User: A tyrosine on one helix of this target lies between aromatic neighbours and a run of acidic side chains. The protein is a colicin immunity domain-containing protein from Campylobacter concisus, and the binder is an antibody Fv. How do they meet?

Target: MSYNNFLELMNDFVNNKISADIYQTYFFKLLHDDNEFFDKYYDIMQDLFYDVEEYCSNKQLRNDGEIDEYELKNSTINTLKLIRIQE

Starting Fv: VH: EVQLVQSGAEVKKPGESLKISCKGSGYFFTIYWIGWVRQMPGKGLEWMGDIKIHSSETTYSEKFKVQVTISADKSISTAYLQWSSLKASDTAMYYCARIRHRIQPGSTMYMDYWGQGTLVTVSS VL: DIVMTQTPLSLSVTPGQPASISCRSSQSLVNSGGNNLLHWYLQKPGQSPQLLIYKASDRFSGVPDRFSGSGSGTDFTLKISRVEAEDVGVYYCSQTYEYPLTFGQGTKVEIK

Model: That tyrosine, target Y50, touches both CDR-H1 and CDR-H3. The first loop also covers target F28, L31 and F49, while the second meets target D47, D51, E53 and E54. Numbering runs sequentially along each chain, without an antibody scheme. All structures and binding effects here are model predictions, so experiments might show something different.

User: Call the best design so far the template. What does heavy Y32N/I103L do to it?

Model: Heavy Y32 in CDR-H1 rests against target F49 and Y50 and hydrogen-bonds to E53. Heavy I103 in CDR-H3 touches target D43, its backbone bonding to D47. The mutant is predicted to be deleterious. Leucine preserves the isoleucine's contacts, but asparagine offers only a hydrogen bond to target Y50, which loses its bond to the heavy I31 backbone. Lost aromatic packing is a likely cause, though the pair leaves that unproven.

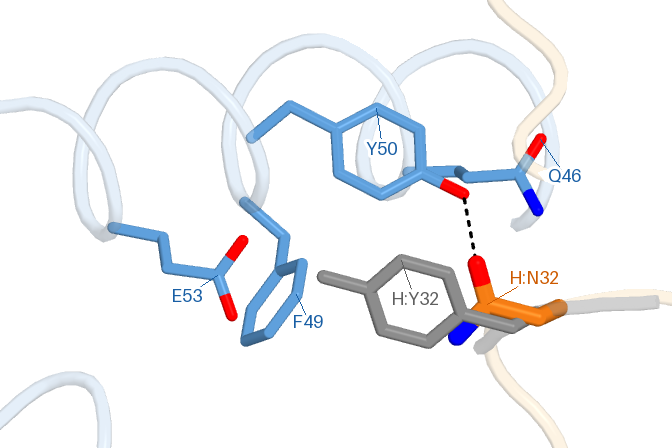
Heavy Y32N is shown near target F49, Y50 and E53, with the old side chain gray, the new one orange and target residues blue. These views use one predicted model apiece and draw its polar contacts as dashes; some don't hold up in repeat predictions, and the text doesn't count them.

User: And heavy R102M/I103K?

Model: Heavy R102, next to that isoleucine, forms salt bridges with target D51 and E54, leans on Y50 and bonds to the D47 backbone. Computed binding goes down. Methionine keeps only the Y50 contact, and target Q46 trades its backbone partner from heavy H101 to I31. The lysine adds a salt bridge to target D43, apparently too little to replace the arginine's network.

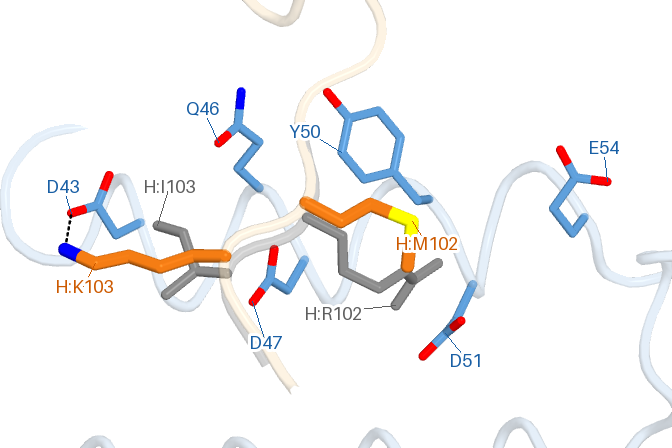
Heavy R102M/I103K appears with target D43, D47, Y50, D51 and E54.

User: What about light Y54N?

Model: This framework tyrosine only grazes target G65. The mutation is predicted to be neutral, so the template stays. Asparagine makes no lasting contact, and there is probably little to lose.

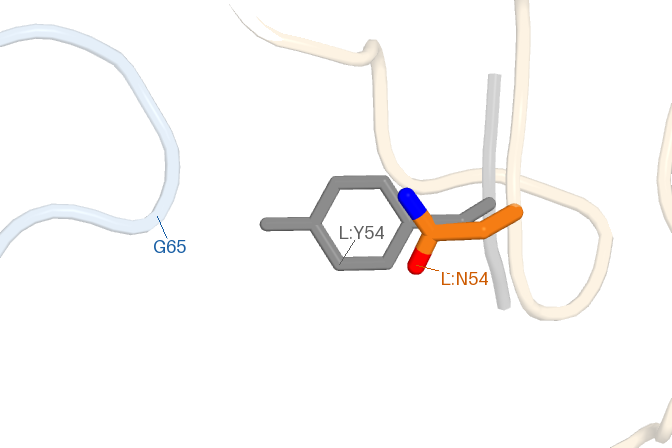
Light Y54N is shown beside target G65.

User: How does heavy Q104P fare?

Model: Heavy Q104 in CDR-H3 bonds through its backbone to target D47. Computed binding holds level. Proline, which lacks an amide hydrogen, loses that bond, but D47 gains a salt bridge from heavy R102 and packing from heavy I103, which may compensate.

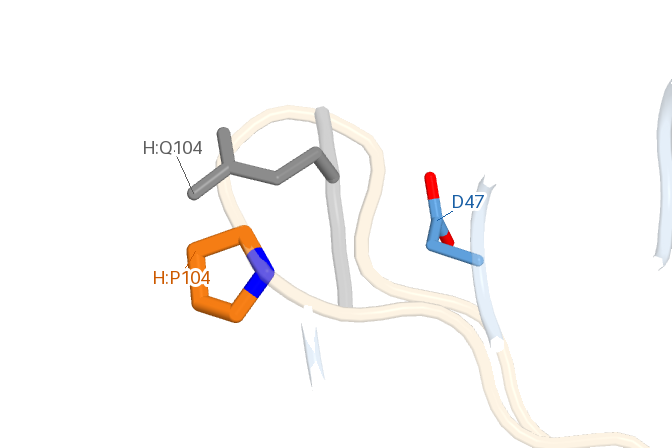
Heavy Q104P is drawn with target D47.

User: What happens with heavy I103L plus light R59G?

Model: Heavy I103 meets target D43 and D47, and light R59 in CDR-L2 pairs with target D64. By the model, the mutant is about as likely to bind as the template. Leucine again keeps its position's contacts, glycine gives up the salt bridge, and the heavy I31 bond to target Y50 again disappears. That makes heavy Y32N the likelier cause of the first mutant's decline.

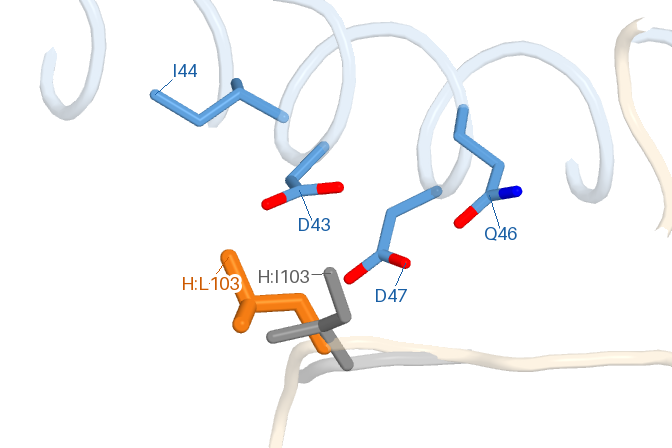
Heavy I103L appears among target D43, I44, Q46 and D47.

User: And heavy R100K?

Model: Heavy R100 in CDR-H3 lies against target Y50 and E54 and forms salt bridges with E53 and E54. The mutation is predicted to boost binding, and this mutant becomes the template. Lysine keeps the Y50 contact and the E54 bridge without pressing against E54. Its smaller charged tip may fit more easily, although no added contact explains the gain.

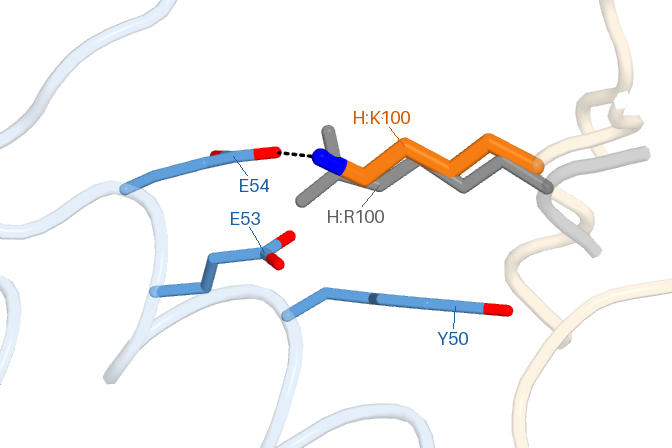
Heavy R100K is shown with target Y50, E53 and E54.

User: What does heavy P105G/S107I do?

Model: Neither CDR-H3 residue touches the target consistently. Computed binding goes up, and both mutations join the template. The new residues make no lasting contact either, but heavy Q104 now nestles against target D47 and L82. The loop may settle differently, though neither mutation can be credited alone.

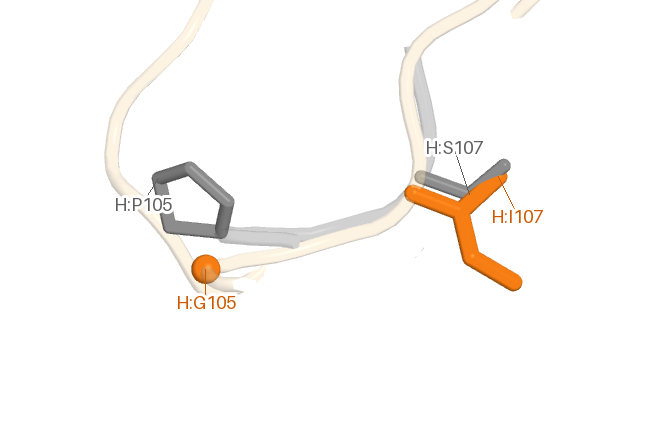
Heavy P105G/S107I is shown with no target residue near enough to draw.

User: What about heavy K52Y?

Model: In the current template, heavy K52 in CDR-H2 lies along target Y42 and forms a salt bridge with D43. The mutation is predicted to be strongly deleterious. The Fv adopts a different pose, with the tyrosine touching target H32 and bonding to its backbone. Replacing a flexible cation with a bulky ring plausibly undermines the original arrangement.

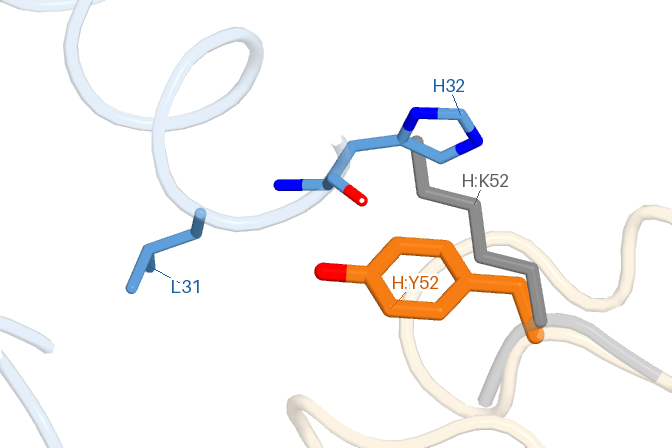
Heavy K52Y appears near target L31 and H32, with the old binder laid onto the new pose.

User: And light Y97L?

Model: Light Y97 in CDR-L3 has no persistent target partner. The predicted effect is neutral. Leucine finds none either, suggesting that this position lies outside the working interface.

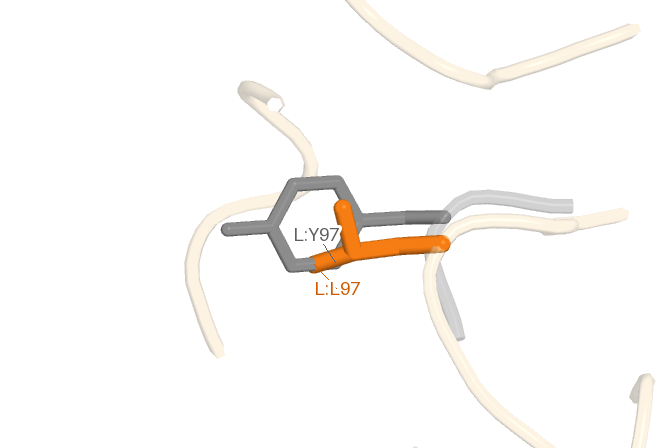
Light Y97L is shown with no target residue within drawing range.

User: How does heavy Y32F compare?

Model: The tyrosine contacts target F49 and Y50 and hydrogen-bonds to E53. Computed binding is essentially unchanged. Phenylalanine retains the packing without the bond, which suggests that the ring matters more than the hydroxyl.

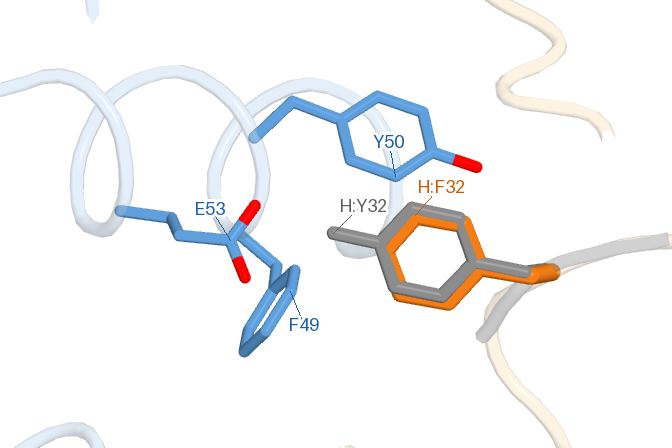
Heavy Y32F is drawn beside target F49, Y50 and E53.

User: What happens with heavy K100R?

Model: In this template, the lysine touches target Y50 and bridges to both E53 and E54. Restoring arginine is predicted to diminish binding, so lysine stays. Arginine makes the same bridges and again presses on E54. The preference therefore seems to concern shape more than charge, though the contacts do not settle it.

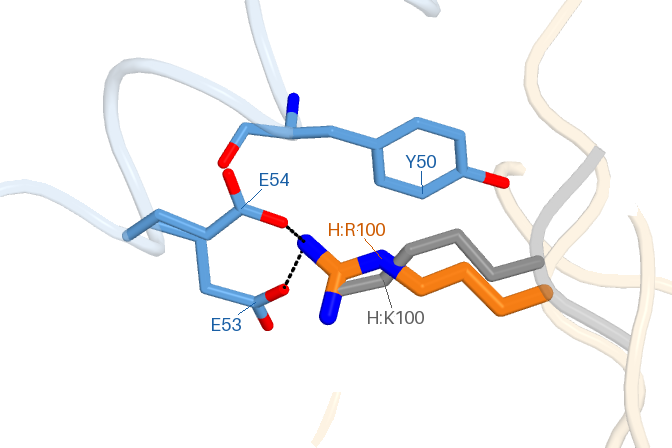
Heavy K100R appears with target Y50, E53 and E54.

User: And heavy I103N?

Model: The isoleucine rests on target D43, with a backbone bond to D47. This mutation is predicted to be neutral. Asparagine keeps both interactions, as leucine and lysine do, so the backbone probably matters more here than the side chain.

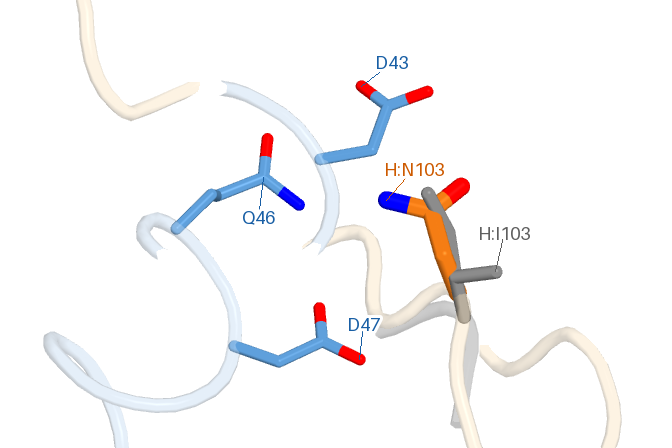
Heavy I103N is shown near target D43, Q46 and D47.

User: What about heavy H54W together with light D58K?

Model: Heavy H54 in CDR-H2 hydrogen-bonds to target D39 and touches Y42. Light D58 in CDR-L2 sits against target D64, a like charge. Computed binding stays about the same. Tryptophan keeps the histidine's contacts and adds packing with target F38 and D39, while the lysine scarcely reaches D64. Heavy H101 loses its backbone bond to target Y50. The two mutations could be individually neutral or could offset each other.

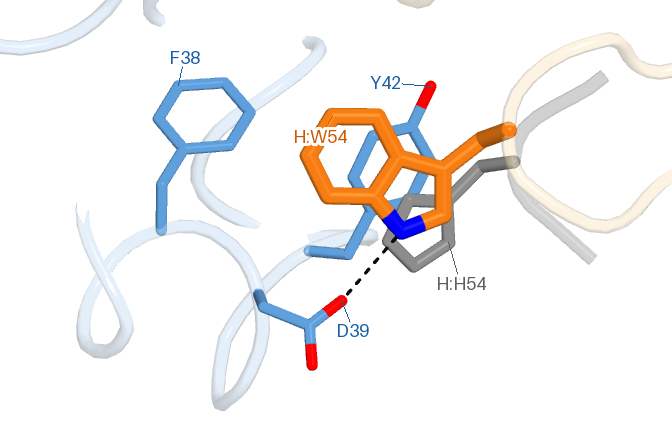
Heavy H54W is drawn with target F38, D39 and Y42.

User: How does heavy Y32K fare?

Model: The template still has the tyrosine against target F49 and Y50, bonded to E53. The mutant is far less likely to bind, by the model. Lysine forms a salt bridge with E53 and touches Y50 but loses F49. Asparagine also loses F49, whereas phenylalanine keeps it, so a ring spanning both target aromatics appears to be what counts.

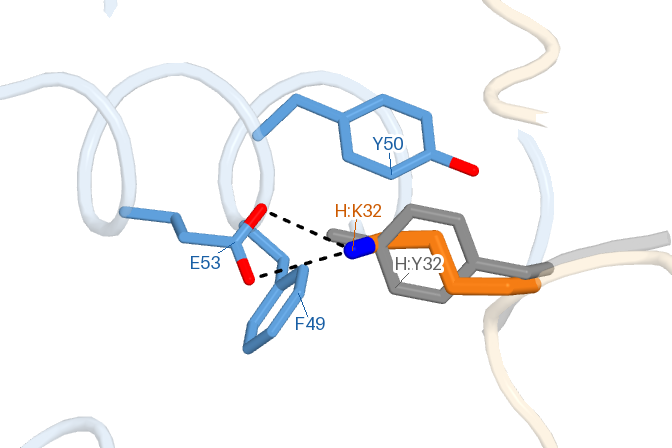
Heavy Y32K appears beside target F49, Y50 and E53.

User: And heavy F28W?

Model: Heavy F28 in CDR-H1 sits on a patch formed by the target's own F28, L31, H32 and F49. The prediction is neutral. Tryptophan loses H32 but covers the rest, so either ring seems adequate for this largely nonpolar surface.

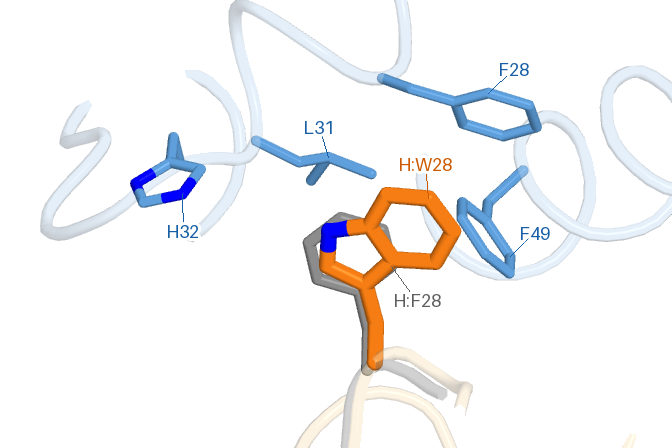
Heavy F28W is shown among target F28, L31, H32 and F49.

User: What does light D58I do?

Model: The aspartate touches target D64, placing two negative charges close together. The mutation is predicted to be beneficial and enters the template. Isoleucine stays against D64, while heavy H101 loses its backbone bond to target Y50. The likely gain is relief of repulsion with packing preserved. Lysine also removes the like charge but makes little contact, although its pairing with heavy H54W clouds that comparison.

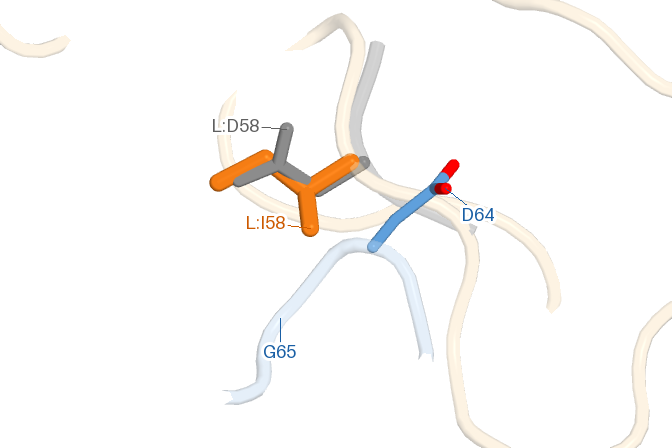
Light D58I is drawn near target D64 and G65.

User: What about heavy W33F/M109R?

Model: Neither heavy W33 in CDR-H1 nor heavy M109 in CDR-H3 holds a stable target contact. Computed binding hardly moves. Their replacements make none either, so an extra positive charge without a partner seems to offer little, even against an acidic site.

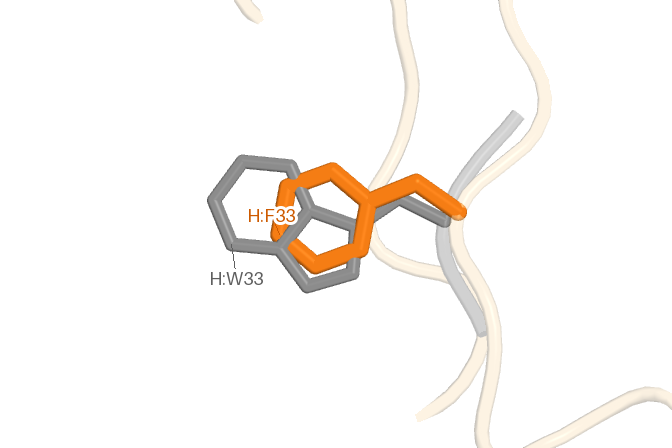
Heavy W33F appears with no target residue close enough to include.

User: Which design ranks best overall?

Model: It carries heavy R100K/P105G/S107I and light D58I, and by the model it is far more likely to bind than the starting Fv. Its interface is predicted with confidence.

Its sequence: VH: EVQLVQSGAEVKKPGESLKISCKGSGYFFTIYWIGWVRQMPGKGLEWMGDIKIHSSETTYSEKFKVQVTISADKSISTAYLQWSSLKASDTAMYYCARIKHRIQGGITMYMDYWGQGTLVTVSS VL: DIVMTQTPLSLSVTPGQPASISCRSSQSLVNSGGNNLLHWYLQKPGQSPQLLIYKASIRFSGVPDRFSGSGSGTDFTLKISRVEAEDVGVYYCSQTYEYPLTFGQGTKVEIK

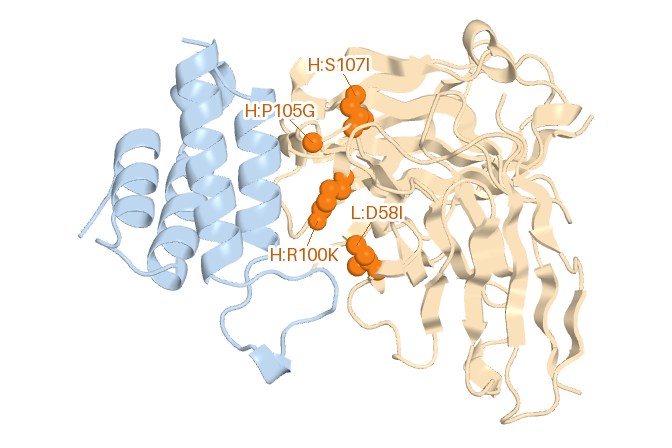
The whole final complex shows the target in pale blue and the binder in pale orange, with side chains that differ from the start as orange spheres.

User: What does this target want from a binder?

Model: The predictions favor aromatic rings on its nonpolar patch and well-placed positive charges on its acidic helical surface. Heavy position 32 takes tyrosine or phenylalanine against target F49 and Y50, and heavy 28 takes phenylalanine or tryptophan, with heavy I31 packing alongside. The favored cations are heavy K52 at target D43, heavy R102 at target D51 and E54, and lysine in preference to arginine at heavy 100, facing target E53 and E54.

Heavy 103 holds target D47 through its backbone and tolerates different side chains. Farther along that loop, the model prefers heavy G105 and I107 as a pair, probably for their effect on its shape. At light 58 it favors uncharged isoleucine against target D64.

The predictions argue against losing the ring at heavy 32, even in exchange for a salt bridge, and against a bulky tyrosine at heavy 52. They also disfavor an acid facing target D64 and, on the evidence of a double mutant, removing the charge at heavy 102.